# Mutations in an antibody Fv designed against SdhE

The target was the FAD assembly factor SdhE from Gammaproteobacteria.

Target sequence: MAQDSRIPGDLQKIYWRSRRGMLELDLLLVPFTLEAYAGLSPADQLRYRQLLECEDQDLFAWLMRREAAADRQPLIDRILAHNSARSEKAD

Starting Fv, numbered sequentially along each chain: VH: QVQLVESGGGSVQPGRSLRLSCEASGFTFRVLEEHWVRQPPGKGLEWVSSIYPSKNFTAYADSVKGRFTISRDNARNSLYLQMNSLRLEDTAFYYCAKLVAIRGSTVSLSMYWGQGTLVTVSS VL: QSVLTQPPSASGTPGQRVTISCSGSSSNVDIEYVYWYQQLPGTAPKLLIYRDNERASGVPDRFSGSRSGTSASLAISGLRSEDEADYYCAAELRDPIFGEVFGTGTKVTVL

Predicted structure:
Amino acid sequence: MAQDSRIPGDLQKIYWRSRRGMLELDLLLVPFTLEAYAGLSPADQLRYRQLLECEDQDLFAWLMRREAAADRQPLIDRILAHNSARSEKAD
Amino acid sequence: QVQLVESGGGSVQPGRSLRLSCEASGFTFRVLEEHWVRQPPGKGLEWVSSIYPSKNFTAYADSVKGRFTISRDNARNSLYLQMNSLRLEDTAFYYCAKLVAIRGSTVSLSMYWGQGTLVTVSS
Amino acid sequence: QSVLTQPPSASGTPGQRVTISCSGSSSNVDIEYVYWYQQLPGTAPKLLIYRDNERASGVPDRFSGSRSGTSASLAISGLRSEDEADYYCAAELRDPIFGEVFGTGTKVTVL
Repeated sequence: MAQDSRIPGDLQKIYWRSRRGMLELDLLLVPFTLEAYAGLSPADQLRYRQLLECEDQDLFAWLMRREAAADRQPLIDRILAHNSARSEKAD
Repeated sequence: QVQLVESGGGSVQPGRSLRLSCEASGFTFRVLEEHWVRQPPGKGLEWVSSIYPSKNFTAYADSVKGRFTISRDNARNSLYLQMNSLRLEDTAFYYCAKLVAIRGSTVSLSMYWGQGTLVTVSS
Repeated sequence: QSVLTQPPSASGTPGQRVTISCSGSSSNVDIEYVYWYQQLPGTAPKLLIYRDNERASGVPDRFSGSRSGTSASLAISGLRSEDEADYYCAAELRDPIFGEVFGTGTKVTVL
């Protein structure tokens, strides 16, 4: 019946962790979690889960201030690219 | 000034249908989660249904599964609840509630609620 | 479905501290986060506490939340007459519900 659109159980915890309480982070991380995470390779999924364990100030620096993220840069770029594609629907 | 306004409530007999709407205005923010919550007169709050950002993920309370359908129109900032096969126990005030992220100098999550619309199911 | 149990009422005099418990039943032991709502008479609910212990924007610091396992508590210190309201806990549960399950509600009376 109409319950097959539920957030899968293994994604629920990741969704909760992507809700940071900072507007700018939530607007980037939440859509990426719900729309892109399941399609990542297992290695990138692990990197994403590890990224979510970082402090909000580090995430803000990488995602909003575009400061260099070293080994995390490819994942940061994917998050930003995903949200650029989404912004076509804004307004 | 943010405003949520529910509509579509009324009195109906058991087995009938109603469609609730929640219209939002005055927003400079993004909606993260949208919910319907009901409250029988003089009683407690009961979560009914939620719709989540992206890909239209949804969830329903067991008491309404198969009878109620949540939906939204993001272009109009509207939320809907289609209520079929109504029962006496569905009598309640129905609130829409939206968890939002607000742009500005202050970072915060906020939950906005409408004032409710009454649904009465009686013979 | 599962429900969170709260005492039906609590009371105090102005200036006192009132605490409200919220306990999960065995059927909803997978509680992720607890929230607290205030509902003044004749109005819609208002979020006070999110994610166990974080105050929502504009909520005075005399409201505080805490959590231990499947039990949570809301404390109101420095009780004021405007705090007379119904208070509900709610929880985010893992499968099958992604949303809120509300507690039974507590009516706080200021004597």

Nothing was measured in the laboratory: the structures were computed, and every effect was judged from a predicted interface.

## Step 1: heavy-chain K55Y and light-chain Y35S

Heavy-chain Lys55, in CDR-H2, lay against target Glu35, while light-chain Tyr35, in CDR-L1, hydrogen-bonded to target Arg19. The predicted affinity conferred by the two mutations trailed that of the starting design, which remained the parent.

The variant could not be placed reliably on the target. Serine is probably too short to reach Arg19, and tyrosine removes a positive charge beside Glu35, so either mutation could have been responsible.

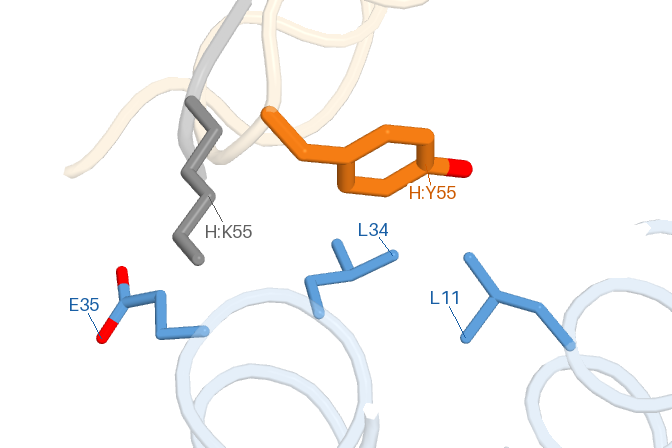
Heavy-chain K55Y near target Leu11, Leu34 and Glu35, with the old side chain gray, the new one orange and target residues blue. Here and below, any dashes link polar atoms that lie close in one sampled model; the description keeps to bonds found in a majority of the models.

## Step 2: light-chain D95S/I97P

In CDR-L3, light-chain Asp95 made a hydrogen bond involving backbone with target Gln12, and Ile97 had no lasting contact with the target. With D95S/I97P, affinity was predicted to increase, and this variant became the parent.

Ser95 made no persistent contact, and Pro97 only grazed target Arg6. Light-chain Arg94 gained packing against target Lys13, while light-chain Phe98 lost it against target Ile7 and Gln12. These contacts do not explain the gain. Proline may have stiffened the loop in a useful shape, but the mutations were not tested separately.

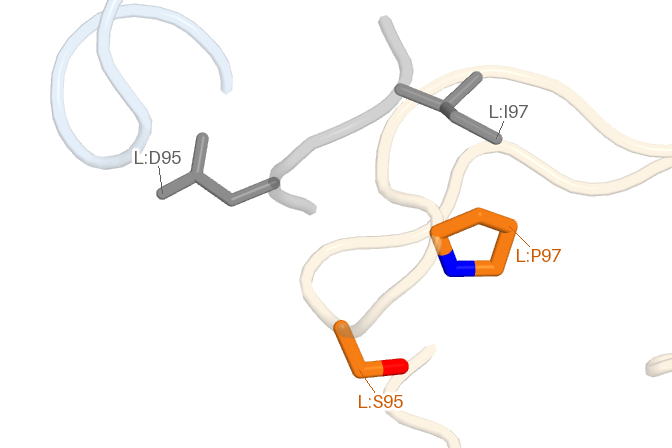
Light-chain D95S/I97P, with the old binder laid onto the new pose and no target residue close enough to draw.

## Step 3: heavy-chain R103K

Heavy-chain Arg103, in CDR-H3, packed against target Leu23 and formed a salt bridge with target Glu24. The model indicated essentially unaltered binding for R103K, and the parent was kept.

Lysine preserved the Leu23 contact but not the salt bridge. Elsewhere, heavy-chain Ser54 gained contact with target Glu35, and heavy-chain Pro53 lost it with target Val30. A long, flexible, positive side chain apparently sufficed at position 103, even without the direct ion pair.

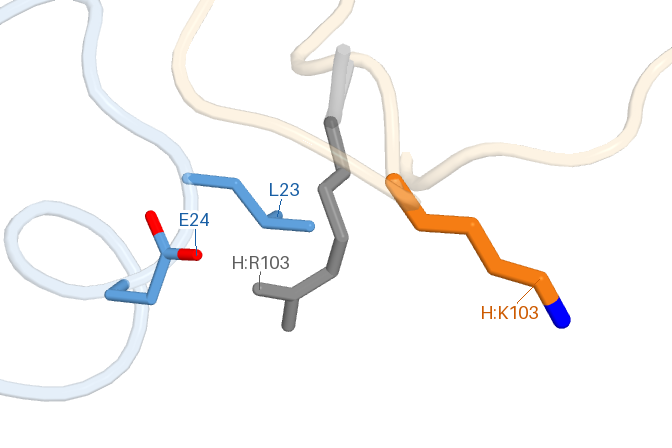
Heavy-chain R103K beside target Leu23 and Glu24.

## Step 4: heavy-chain L109P and light-chain E92R

Heavy-chain Leu109, in CDR-H3, rested on target Gly21. Light-chain Glu92, in CDR-L3, packed against target Trp16 and paired with the charge of target Arg19. For the double mutant, the interface was predicted to bind far worse, and both mutations were dropped.

No dependable pose emerged. Arginine at position 92 would face another positive charge in Arg19, and proline could distort CDR-H3. This step could not apportion the loss between them.

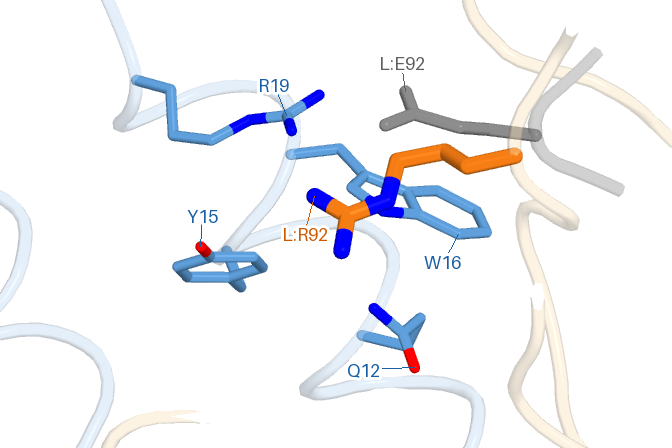
Light-chain E92R, laid onto the parent's pose, with target Gln12, Tyr15, Trp16 and Arg19.

## Step 5: heavy-chain R103F and light-chain E32A

Heavy-chain Arg103 engaged target Leu23 and Glu24, and light-chain Glu32, in CDR-L1, lay against target Trp16. After both mutations, the computed affinity was much lower, so the parent stood.

The model found no convincing arrangement of the complex. Each mutation removed a charge near an oppositely charged part of the target, around Glu24 in one case and Lys13 and Arg17 in the other, and either might have mattered.

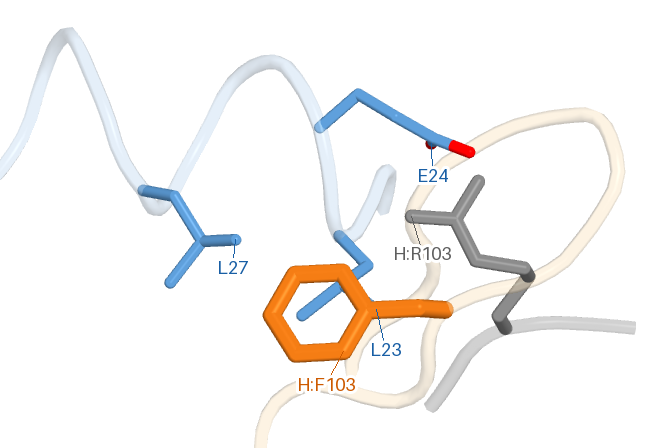
Heavy-chain R103F, laid onto the parent's pose, with target Leu23, Glu24 and Leu27.

## Step 6: heavy-chain S54M and light-chain R51W

Heavy-chain Ser54, in CDR-H2, touched target Leu34. Light-chain Arg51, in CDR-L2, hydrogen-bonded to the backbone of target Arg19, although it sat close to the like charge of target Arg20. The modeled complex suggested that these mutations greatly loosened binding, and they were discarded.

The pose was uncertain. Tryptophan would relieve the repulsion, but its rigid ring might not reproduce the backbone hydrogen bond. Methionine also needs more room than serine, so the cause stayed open.

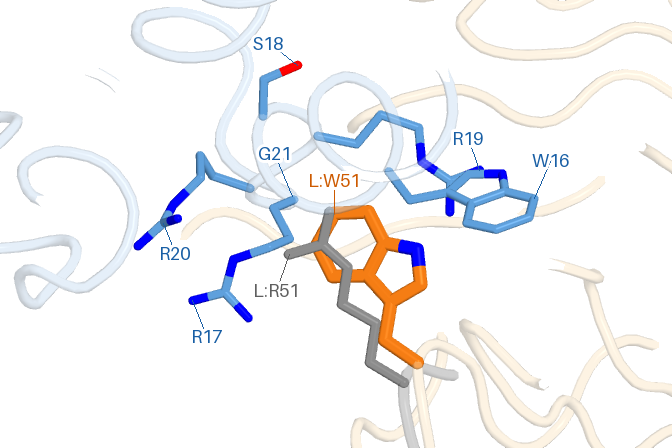
Light-chain R51W, laid onto the parent's pose, with target Trp16 through Gly21.

## Step 7: heavy-chain E33V and light-chain G99A

Heavy-chain Glu33, in CDR-H1, packed against and hydrogen-bonded to target Tyr15, and formed a salt bridge with target Arg19. Light-chain Gly99, in CDR-L3, only skimmed target Arg6 and Trp16. The predicted affinity of the variant fell far short of the parent's, and it was set aside.

No trustworthy pose was obtained. Valine can supply neither polar interaction of Glu33, which makes it a plausible cause, although alanine could also have strained a loop that depended on glycine.

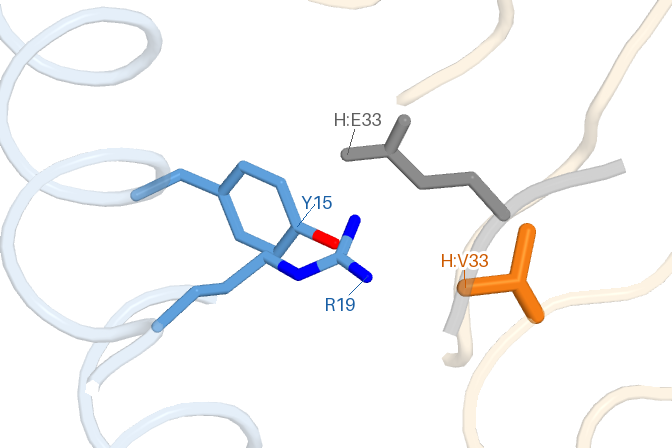
Heavy-chain E33V beside target Tyr15 and Arg19.

## Step 8: heavy-chain L109F

Here heavy-chain Leu109, which lay on target Gly21, was changed alone. With L109F, affinity was expected to drop sharply, and leucine was retained.

The variant had no well-defined pose. Because glycine lacks a side chain, Leu109 approached the target's backbone directly, and a larger, flat ring probably did not fit there. Hydrophobic character alone was evidently not enough.

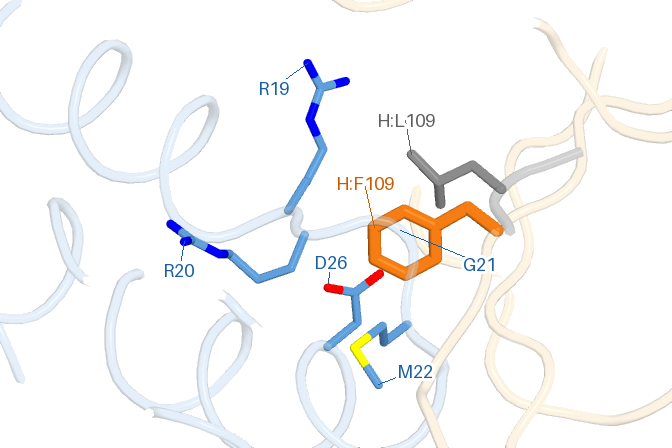
Heavy-chain L109F, laid onto the parent's pose, with target Arg19, Arg20, Gly21, Met22 and Asp26.

## Step 9: light-chain E92L

Light-chain Glu92 packed against target Trp16 and formed a salt bridge with target Arg19. The model indicated severely impaired binding for E92L, which was not carried forward.

The complex again lacked a reliable pose. Leucine could in principle pack on tryptophan, but it cannot balance the charge of Arg19. Together with E92R in step 4, this suggested that the position needed its carboxylate.

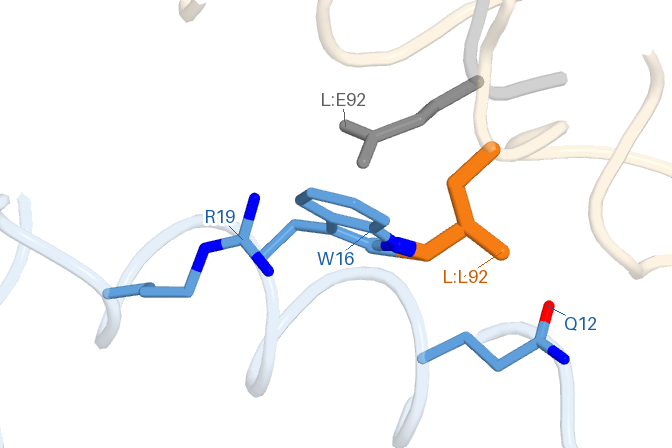
Light-chain E92L beside target Gln12, Trp16 and Arg19.

## Step 10: heavy-chain F57Y/R103F

Heavy-chain Phe57, in CDR-H2, packed among target Arg6, Ile7, Pro8 and Leu34, while heavy-chain Arg103 met target Leu23 and Glu24. The F57Y/R103F interface was computed to bind much more weakly, and the parent was unchanged.

No credible pose was found. R103F had now appeared in two variants with large predicted losses, which cast suspicion on it, but both carried a second mutation.

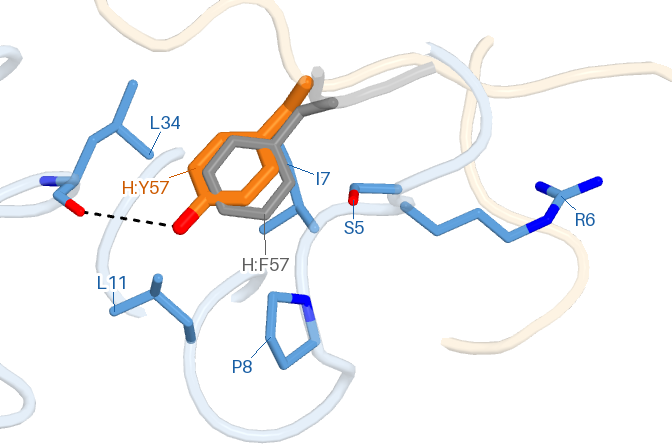
Heavy-chain F57Y with target Ser5, Arg6, Ile7, Pro8, Leu11 and Leu34.

## Step 11: heavy-chain I102F and light-chain R51W

Heavy-chain Ile102, in CDR-H3, made only glancing contact with target Leu23, and light-chain Arg51 bonded to the backbone of target Arg19. After these mutations, the predicted affinity was far lower, and neither was kept.

The model could not settle on a pose. As in step 6, losing the Arg51 hydrogen bond was a reasonable explanation, but R51W was not isolated, and phenylalanine might itself have crowded CDR-H3.

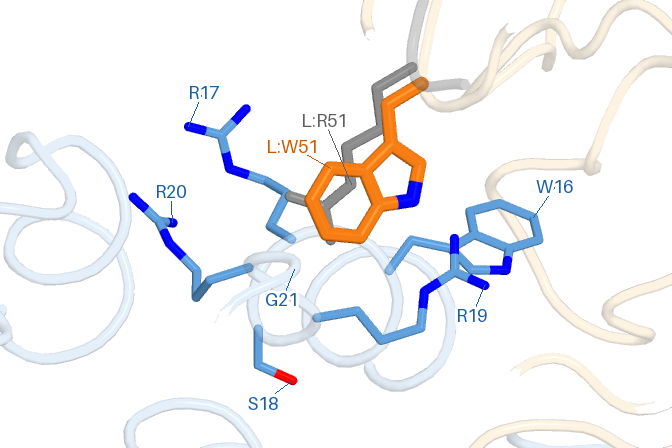
Light-chain R51W, placed on the parent's pose, with target Trp16, Arg17, Ser18, Arg19, Arg20 and Gly21.

## Step 12: heavy-chain F57Y/T106G

Heavy-chain Phe57 lay against target Arg6, Ile7, Pro8 and Leu34, whereas Thr106, in CDR-H3, had no consistent target contact. The modeled complex suggested that F57Y/T106G tightened binding, and the variant became the parent.

Tyr57 kept the same packing partners, and Gly106 brushed target Met22. Heavy-chain Thr58 lost a backbone hydrogen bond with target Arg6. The contacts offer no clear reason for the gain, although glycine may have let CDR-H3 bend more comfortably. Neither mutation can take the credit alone, but tyrosine was tolerated, which pointed further toward R103F in step 10.

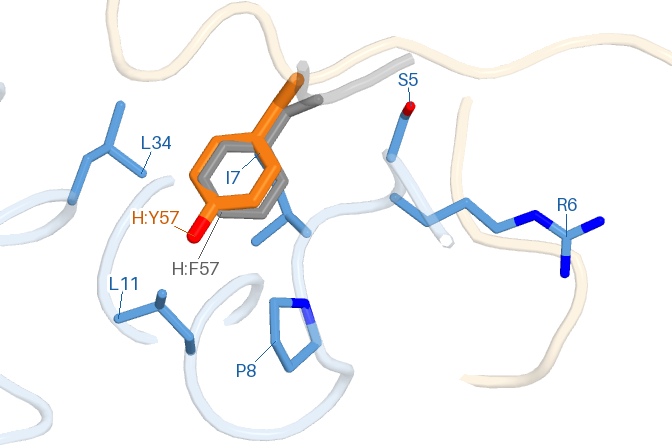
Heavy-chain F57Y beside target Ser5 through Pro8, Leu11 and Leu34.

## Step 13: heavy-chain N56G

Heavy-chain Asn56, in CDR-H2, scarcely reached target Ser5. The predicted affinity conferred by N56G exceeded that of the parent, which this variant replaced.

Gly56 remained just as peripheral, and the changes appeared elsewhere. In the heavy chain, Phe29 gained packing on target Leu23, Val31 on target Leu27 and Arg103 on target Glu24, while Arg30 left target Leu27 and Ser54 left target Leu34. Glycine may have eased the CDR-H2 turn, allowing neighboring CDR-H1 to present hydrophobic side chains to the target's leucines.

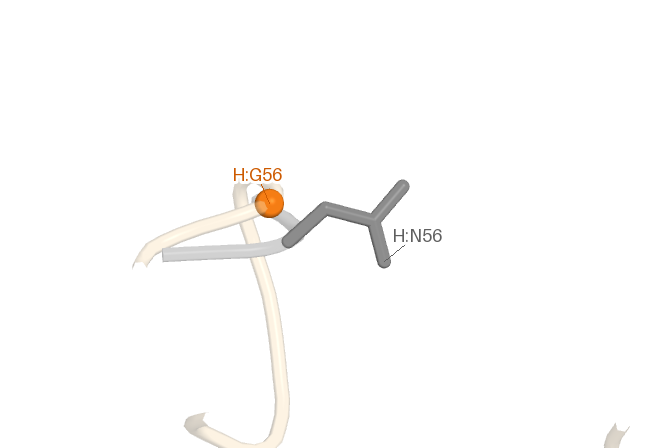
Heavy-chain N56G, with no target residue close enough to draw.

## Step 14: light-chain E32A

In the current parent, light-chain Glu32 packed against target Trp16 and Arg17 and formed a salt bridge with Arg17. With E32A alone, affinity was predicted to decrease steeply, and glutamate stayed.

Ala32 made no sustained target contact. Light-chain Arg94 gained packing on target Trp16, but the heavy chain also shifted: Arg30 displaced Val31 on target Leu27 and approached the like charge of target Arg86, Ala101 left target Asp26, and Ile102 lost its backbone hydrogen bond to target Gly21. Glu32 probably helped to set the orientation of the whole Fv.

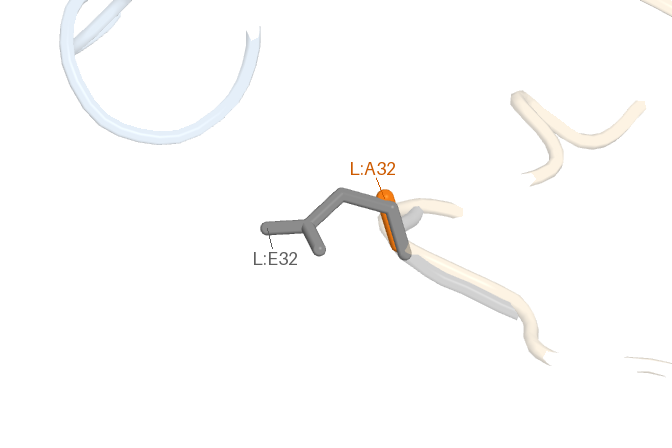
Light-chain E32A, with the old binder laid onto the new pose and no target residue near enough to draw.

## Step 15: heavy-chain R103F

Heavy-chain Arg103, now packing against both target Leu23 and Glu24, was mutated alone. The model indicated greatly impaired binding for R103F, and the parent was retained.

Phe103 kept only the Leu23 contact. Heavy-chain Ile102 lost its backbone hydrogen bonds to target Gly21 and Leu23, and heavy-chain Val31 left target Leu27. A new backbone bond from heavy-chain Ser108 to target Gly21 did not compensate. Since lysine had been tolerated, the site probably favored a flexible, positive side chain over a rigid, neutral ring.

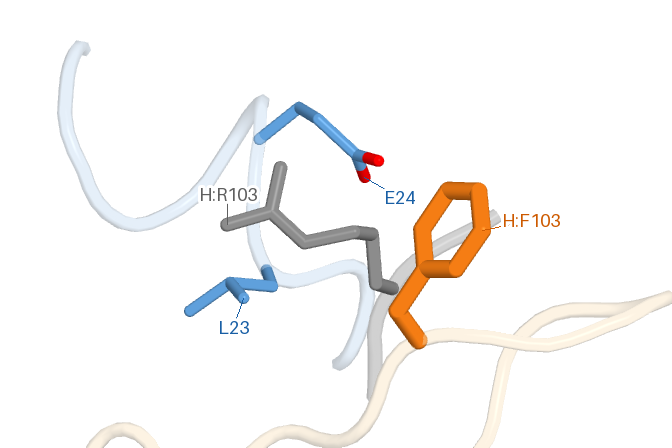
Heavy-chain R103F beside target Leu23 and Glu24.

## Step 16: heavy-chain P53L

Heavy-chain Pro53, in CDR-H2, packed against target Leu34. For the P53L variant, the interface was predicted to bind far worse, and proline was kept.

Although larger, Leu53 held no steady contact with the target. Heavy-chain Arg30 took over target Leu23 and Leu27 from Phe29 and Val31, and heavy-chain Ile102 lost its backbone bond to target Gly21. Proline probably served to shape the loop as well as to pack.

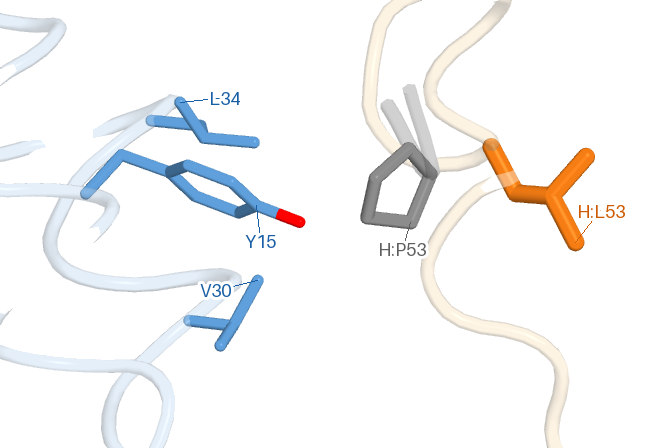
Heavy-chain P53L with target Tyr15, Val30 and Leu34.

## The resulting design and the preferences of SdhE

The best design came from step 13 and carried heavy-chain N56G/F57Y/T106G and light-chain D95S/I97P. Its predicted binding was far better than that of the starting Fv, although the modeled interface was only moderately confident.

Final sequence: VH: QVQLVESGGGSVQPGRSLRLSCEASGFTFRVLEEHWVRQPPGKGLEWVSSIYPSKGYTAYADSVKGRFTISRDNARNSLYLQMNSLRLEDTAFYYCAKLVAIRGSGVSLSMYWGQGTLVTVSS VL: QSVLTQPPSASGTPGQRVTISCSGSSSNVDIEYVYWYQQLPGTAPKLLIYRDNERASGVPDRFSGSRSGTSASLAISGLRSEDEADYYCAAELRSPPFGEVFGTGTKVTVL

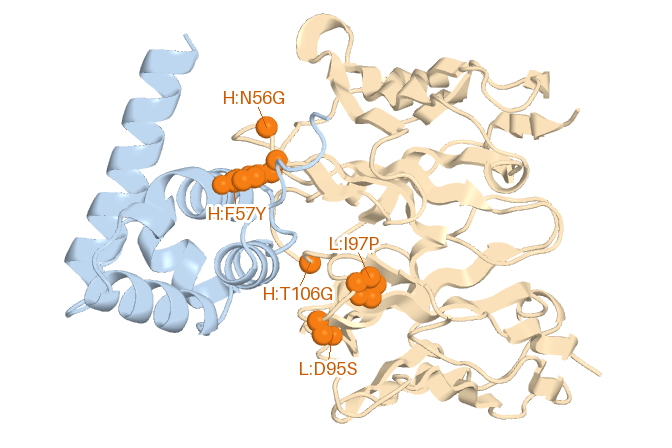
The whole final complex, with the target pale blue, the binder pale orange and side chains that differ from the start as orange spheres.

The predictions favored acidic side chains facing the target's Trp16, Arg17 and Arg19. Light-chain Glu32 and Glu92 each proved sensitive to a single mutation. Heavy-chain Glu33 and light-chain Tyr35 and Arg51 also engaged target Arg19, although they were changed only in pairs.

Along the target's Gly21 to Leu27, the predictions favored close fit: leucine at heavy-chain 109, arginine or lysine at heavy-chain 103, backbone hydrogen bonds from heavy-chain Ile102, and hydrophobic packing by heavy-chain Phe29 and Val31. Near target Ile7, Pro8 and Leu34, the favored designs had an aromatic ring at heavy-chain 57 and proline at heavy-chain 53.

Each predicted gain included a glycine or proline at a loop position with little target contact, though only heavy-chain N56G was isolated. The predictions argued against removing the light-chain glutamates, placing phenylalanine at heavy-chain 103 or 109, and exchanging heavy-chain Pro53 for leucine.